The starting design was a 70-residue minibinder directed at an NTP transferase domain-containing protein from Thermococcus sp.

Target sequence: MAMPKTAVILAAGLGTRMGGKPKGLLKVAGREILYRTMTLLQRNGVERFVIVTNERYAPLYREFLERHGFTAELVINPEPEKGNGHSLHLAKGTVSGKFVLVMSDHVYS

Starting design: MRKVRIFLVEIELKDGGPVLIPFLVDDGSSEEELERKKEELAEKMREFMEENPEEFNGSFYVRVLEVYED

The two are predicted to dock like this:
């Protein structure tokens, strides 16, 4: 199955249950959850990543991308309290057509 | 190169999209466990859409797919 070429990662939530850390950057077995997700998507045809985050977490995501050699566009949601729908709304200005949506709060992992 | 299973949720947007949301499936899940997790996922997706009515029309599909890992 071919994935769309673009993925949007919603990562603006403040993660109060996780001690104020971005959930996608928490490690499982020595690797960040987001590392596994992005690697899986790249192997299946995703070429462009857009990460919607907040000002507090943006430096953490930049460091993560740099450390692993990922390229992604960062979009800052200035109102993260409005939730994932608002982040999605902001991201829609950066994409067209079908895209993969990743919610880093991981209701399924 | 290894194949893994994912749930893939395809959701219609009111404007733009559609979007595909991948969820990993635990290795070794029984068919009953897969079906239960699929129902749980469907309920969570309905909640997400209901919380964001400006973005979604409420139509979605959940499929199980094999994709490549590594």

All structures and outcomes described here were computed, and none has been tested by experiment.

The binder sat with its second strand alongside a target strand. Binder Pro18 and Leu20 made backbone hydrogen bonds to target Phe99, and Leu20 also paired with target Leu101. The side chains from binder Val19 to Pro22 covered the hydrophobic target stretch from Phe99 to Met103, while binder Phe23 reached target Tyr108.

On one flank, binder Phe48, Asn52, Glu55 and Phe56, from the helix and the following loop, met the target helix spanning Asn84 to Lys92. On the other, binder Val67 to Glu69, in the third strand, lay against target Arg36, Leu40 and Asn44. Each design was made from and compared with the best one so far, called the parent.

## Design 1: V4L/L20K

Predicted binding after V4L/L20K was weaker, and the binder could not be placed reliably. Binder Val4 had only grazed target Leu40, whereas Leu20 sat within the strand pairing, its side chain against target Pro4 and Lys98. A charge may be poorly tolerated there, although the two mutations were not tested separately.

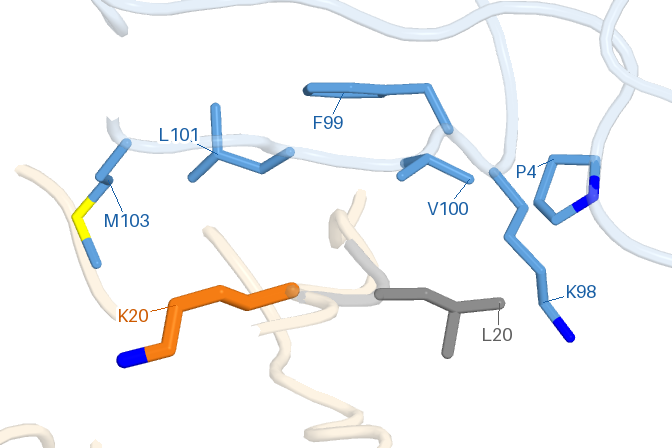
L20K laid onto the parent's pose near target Pro4, Lys98, Phe99 and Leu101, with the old side chain gray, the new one orange and target residues blue. Dashes in these pictures mark polar contacts in a single prediction; the text goes by what most predictions agree on, which may be fewer bonds.

## Design 2: D70W

With D70W, modelled binding deteriorated relative to the parent. Asp70, the binder's last residue, had made only marginal contact with target Arg43, yet the tryptophan variant had no dependable binding mode. Losing a negative charge near the arginine or adding bulk could have mattered, but so light a contact does not explain the result.

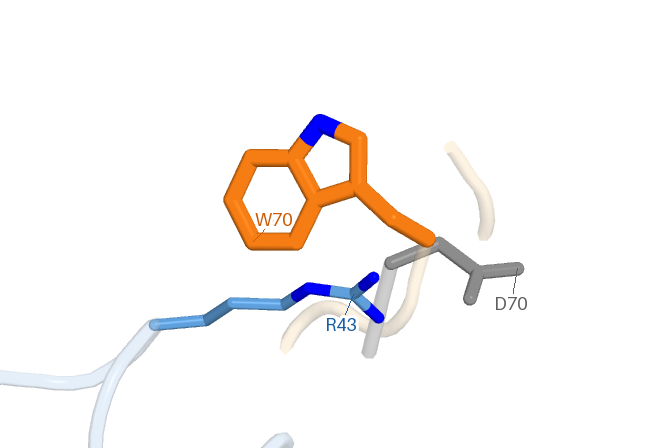
D70W beside target Arg43.

## Design 3: E55D

E55D was predicted to lower affinity. In this binder loop, aspartate kept the hydrogen bond to target His89 and the salt bridge to Lys92, but no longer rested against the histidine as glutamate had. Among other shifts, binder Pro18 lost its backbone bond to target Phe99. Since the charge was unchanged, glutamate's extra methylene probably supplied useful reach and packing.

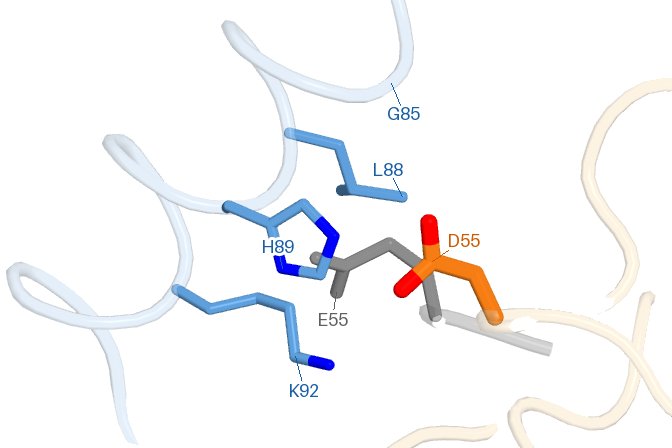
E55D with target Gly85, Leu88, His89 and Lys92.

## Design 4: E10Y/E55Q

For E10Y/E55Q, the prediction was weakened binding, with no reliable placement on the target. Glutamine has the length of binder Glu55 but cannot form its salt bridge to target Lys92, a plausible cost. Binder Glu10, in the first strand, had only brushed target Lys98, but tyrosine removed a negative charge there too and may have contributed.

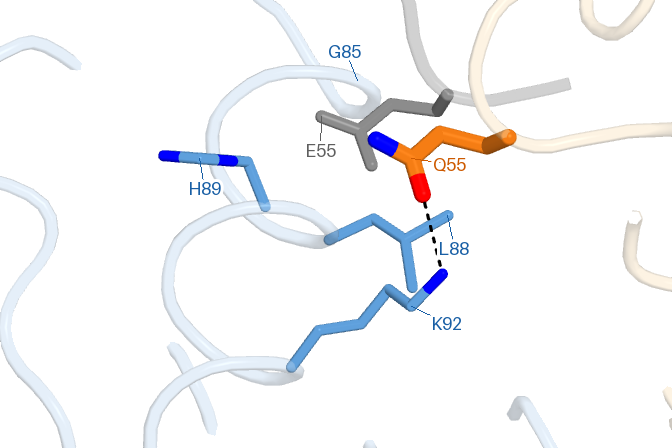
E55Q with target Leu88, His89 and Lys92.

## Design 5: P22V/L24P

The P22V/L24P variant roughly kept its predicted affinity and was not carried forward. In the binder's second strand, Val22 retained proline's contact with target Val100 and exchanged Val102 for Leu41, while position 24 stayed peripheral. Binder Glu10 gained a salt bridge to target Lys98, but hydrogen bonds from the backbones of binder Asp15 and Pro18 disappeared. The gains and losses may have offset each other.

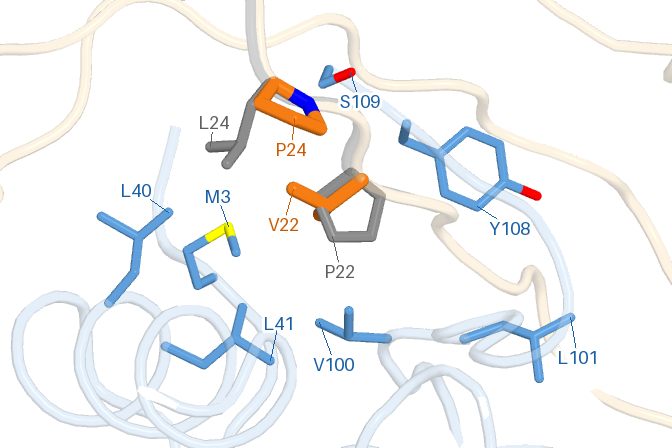
P22V/L24P among target Leu40, Leu41, Val100 and Tyr108.

## Design 6: F23L/F48L

Binding after F23L/F48L was computed to be weaker, and no well-defined complex emerged. Binder Phe23 had leaned on target Tyr108, and Phe48, in the binder helix, on target Asn84 and Met103. Leucine preserves hydrophobic character but lacks a broad, flat ring. This design could not show which replacement was costly, or whether the harm required both.

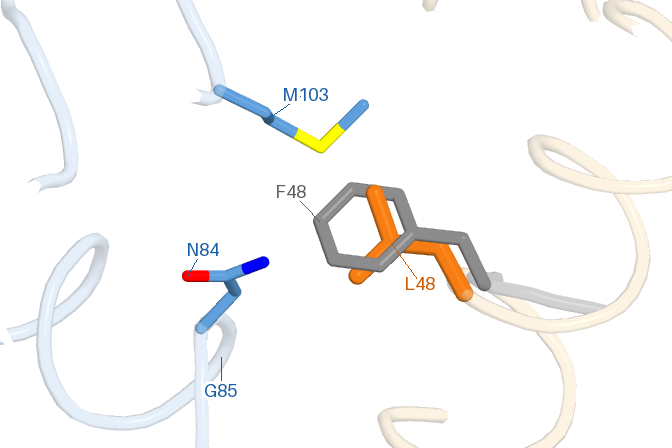
F48L facing target Asn84, Gly85 and Met103.

## Design 7: E55D/D70R

With E55D/D70R, predicted binding deteriorated, and the binder's position became uncertain. Shortening binder Glu55, which faced target His89 and Lys92, had already been unfavorable alone. D70R also put a positive charge near target Arg43, where repulsion was possible, though its own share could not be separated.

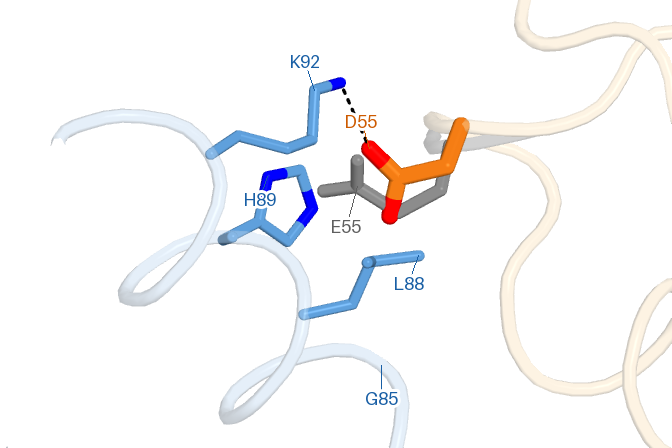
E55D near target Gly85, Leu88, His89 and Lys92.

## Design 8: V4A

V4A was predicted to leave affinity about the same, and the parent was retained. Trimming this first-strand binder residue removed its glancing contact with target Leu40. Binder Met45 also came away from target Met103, and binder Glu69 from target Leu40. These contacts appeared to contribute little.

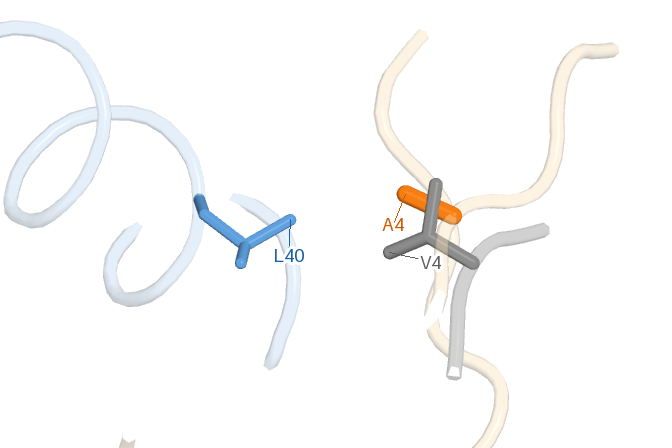
V4A beside target Leu40.

## Design 9: E69I

For E69I, the prediction was essentially unchanged binding, so the mutation was not kept. Binder Glu69 had formed a salt bridge with target Arg36 and lain against Leu40; isoleucine merely skimmed target Leu40 and Arg43. Salt bridges at an interface edge often yield little net benefit because water competes for both charges, which may have been the case here.

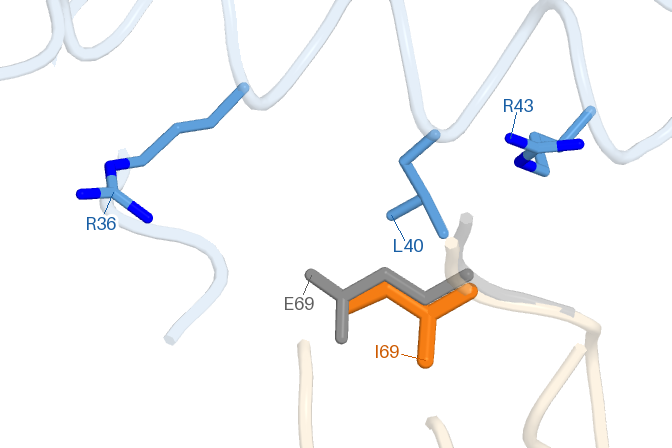
E69I with target Arg36, Leu40 and Arg43.

## Design 10: I21M

The I21M variant gained predicted affinity and became the parent. Ile21, in the binder's paired strand, had touched target Leu101 and Met103, while methionine in this model engaged only Leu101. Binder Phe23 gained contact with target His106, and binder Met45 and Glu69 lost some packing. A flexible, unbranched side chain may have let the strand settle better, since the contacts showed no simple enlargement of the interface.

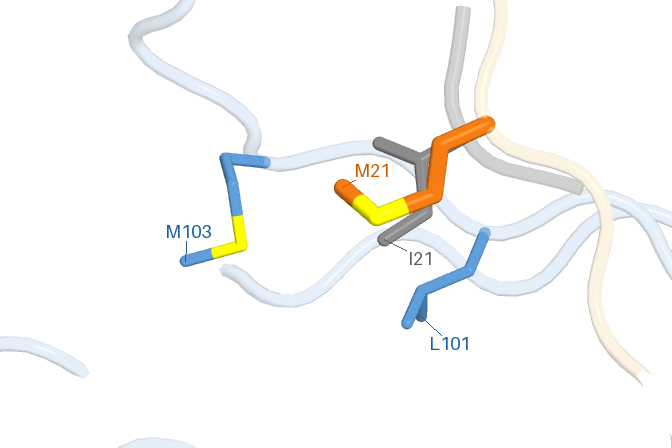
I21M facing target Leu101 and Met103.

## Design 11: Y68N

Predicted binding after Y68N was about the same as for the I21M parent, which stayed in place. Binder residue 68 bonded to target Asn44 through its backbone, so asparagine could do this as readily as tyrosine. A new hydrogen bond from the backbone of binder Glu69 to target Arg43 brought no clear benefit.

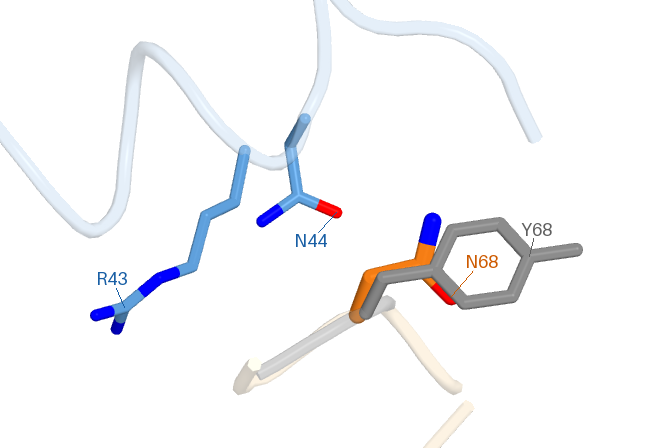
Y68N beside target Arg43 and Asn44.

## Design 12: P18K/Y68F

With P18K/Y68F, modelled binding remained largely unchanged, and neither mutation was kept. In the binder loop before the second strand, Lys18 preserved proline's contact with target Lys98 and its backbone pairing with Phe99. Binder Phe68 likewise kept the bond to target Asn44. Both positions probably tolerated these changes because their hydrogen bonds came from the main chain.

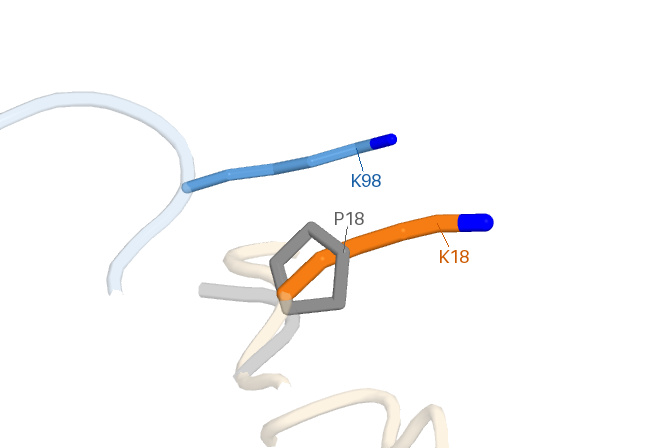
P18K beside target Lys98.

## Design 13: Y68M

Y68M was predicted to preserve affinity and did not replace the parent. The binder's backbone bond to target Asn44 survived again, with no contact changes elsewhere. Aromatic, small polar and flexible nonpolar residues had now served about equally, suggesting that this side chain mattered little.

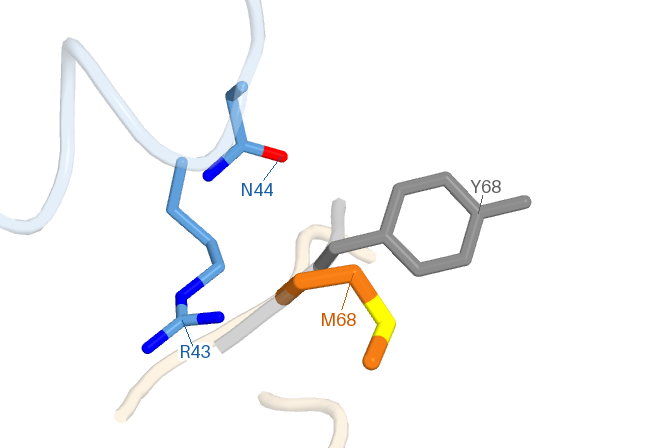
Y68M with target Arg43 and Asn44.

## Design 14: F48M/N52S

For F48M/N52S, the prediction was greatly weakened binding. Binder Met48 still reached target Met103, but Ser52 lost asparagine's hydrogen bond to the backbone of target Gly85 and scarcely met that residue. Farther away, binder Pro18 and Tyr68 lost their bonds to target Phe99 and Asn44.

Glycine leaves its backbone accessible to a polar partner, and serine may have been too short to reach it. Removal of the Phe48 ring could also have contributed, as neither mutation was tried alone.

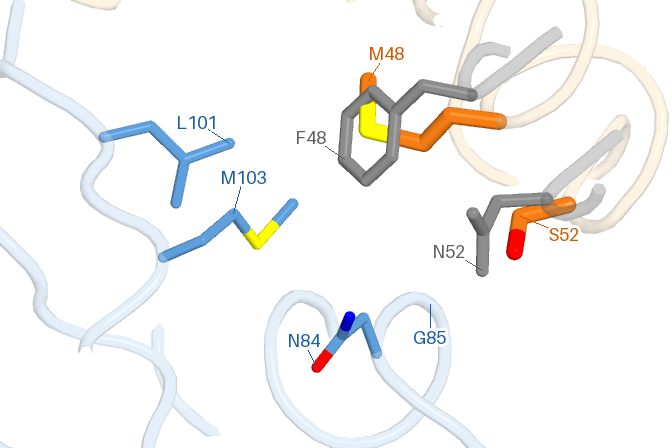
F48M/N52S with target Asn84, Gly85, Leu101 and Met103.

## Design 15: E10P/F56M

The E10P/F56M variant suffered a large loss of predicted affinity and had no credible bound arrangement. Binder Glu10 had hardly engaged target Lys98, but proline lacks a backbone amide hydrogen and could have disrupted the binder's own sheet. F56M meanwhile removed the ring that had rested on target Leu88. Either change, or both, might have been responsible.

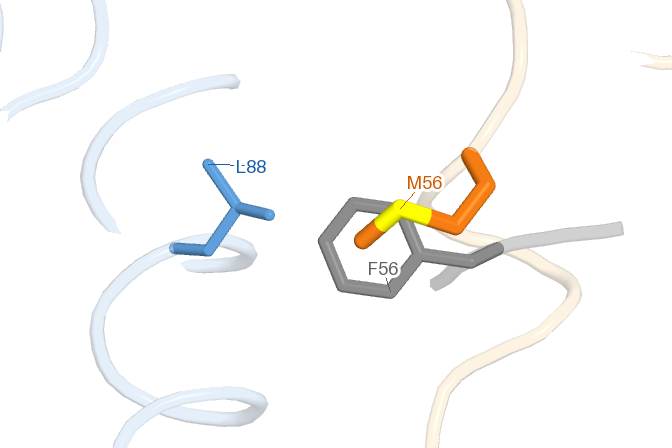
F56M beside target Leu88.

## Design 16: D70Y

Binding after D70Y was predicted to be weaker, even though tyrosine made fuller contact with target Arg43 than aspartate had. The contacts alone did not explain this. Together with the tryptophan and arginine variants, it suggested that a small or acidic residue suited the binder's C terminus.

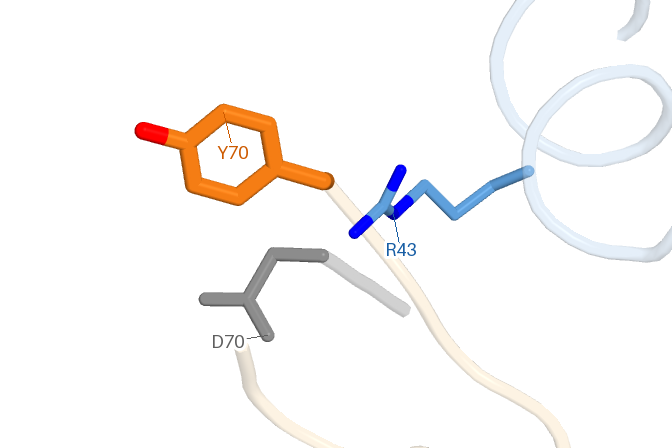
D70Y beside target Arg43.

## Design 17: M21V

With M21V, computed binding deteriorated. Binder Val21 touched both target Leu101 and Met103, as the original isoleucine had. Contacts shifted along the target helix, where binder Asn52 lost its hydrogen bond to target Gly85 while binder Glu55 gained one to target His89. Valine and isoleucine both branch next to the backbone and both fared worse than methionine, supporting the inference that this site preferred a longer, unbranched chain.

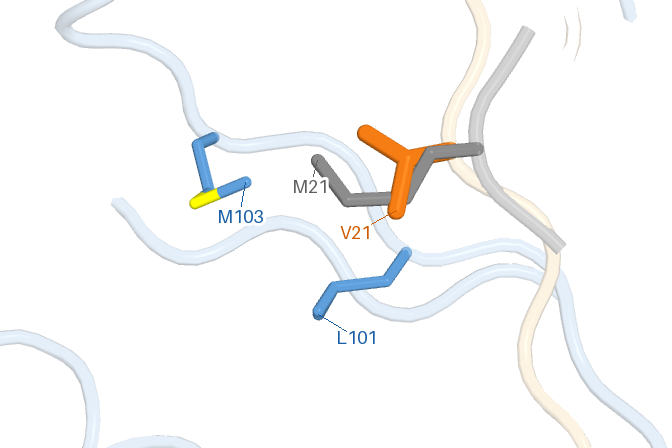
M21V facing target Leu101 and Met103.

## Design 18: P18L/L20V

P18L/L20V was predicted to lower affinity. Binder Val20 kept the strand pairing and the contact with target Pro4, and added one with target Val100. Binder Leu18 stayed against target Lys98 but lost the backbone bond to Phe99. Fraying of the pairing was a possible cause, although the same bond had vanished without clear cost in design 5. The smaller side chain at binder position 20 may also have mattered.

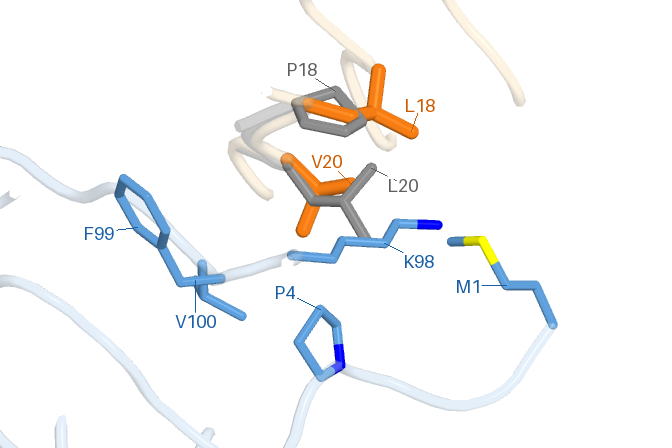
P18L/L20V among target Pro4, Lys98, Phe99 and Val100.

## Design 19: F23L/E69V

For F23L/E69V, the prediction was greatly improved binding, and both mutations were kept. Where binder Phe23 had leaned on target His106, Leu23 hydrogen-bonded to it through its backbone. Binder Val25 now paired backbone to backbone with target Tyr108 and nestled against it, and binder Glu10 gained contact with target Lys98. Binder Val69, like the glutamate before it, only skirted target Leu40 and Arg43.

The smaller residue at binder position 23 may have let the strand approach the target and extend its pairing. The near-neutral E69I result fitted that reading, but neither mutation was isolated. F23L had also appeared in the unfavorable design 6, so the accompanying F48L or the absence of Met21 may have made the difference there.

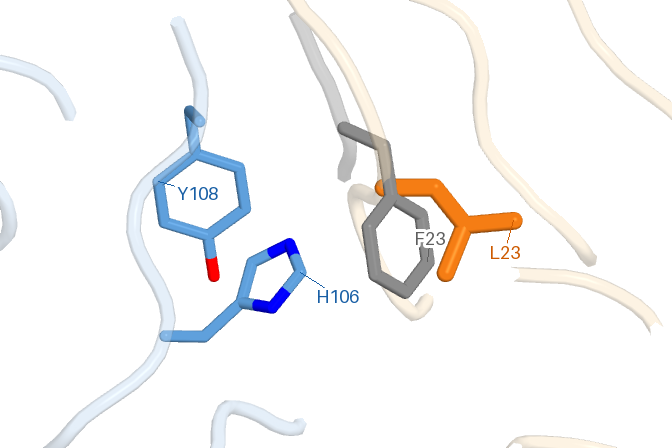
F23L with target His106 and Tyr108.

## The resulting binder

The best design overall was I21M/F23L/E69V, with predicted binding far better than at the start and a confidently modelled interface.

Final sequence: MRKVRIFLVEIELKDGGPVLMPLLVDDGSSEEELERKKEELAEKMREFMEENPEEFNGSFYVRVLEVYVD

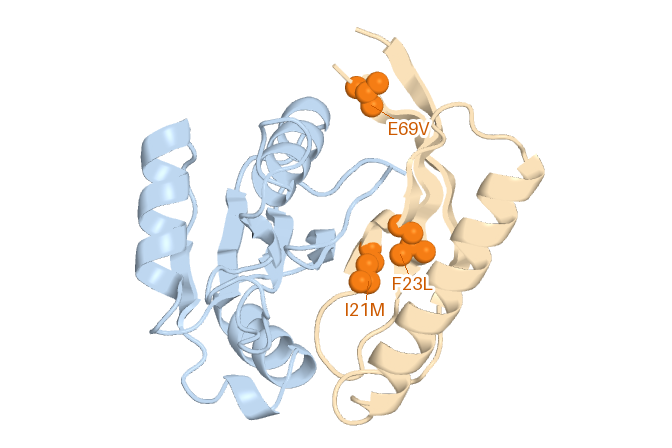
The whole final complex, with the target pale blue, the binder pale orange and the I21M/F23L/E69V side chains as orange spheres.

## What the target wanted

The predictions favored a binder strand that paired with target Phe99 and Leu101 and continued to His106 and Tyr108. Binder positions 18 to 23 and 25 carried this contact through backbone bonds and hydrophobic side chains. Methionine outperformed isoleucine and valine at 21, and the best design had leucine at 20 and 23. Both designs that replaced Leu20 fared worse, though each carried another mutation.

Against the target helix, the predictions favored keeping binder Glu55, long and acidic enough to engage target His89 and Lys92. They also supported aromatic residues at binder positions 48 and 56 and an asparagine at 52 to reach the target Gly85 backbone, although that evidence came only from paired mutations.

The binder's edge was more forgiving, accepting alanine at 4, varied side chains at 68 and aliphatic ones at 69. The predictions argued against a bulky aromatic in place of binder Asp70 and against shortening Glu55 and, less directly, against a charge at 20 or a proline at 10.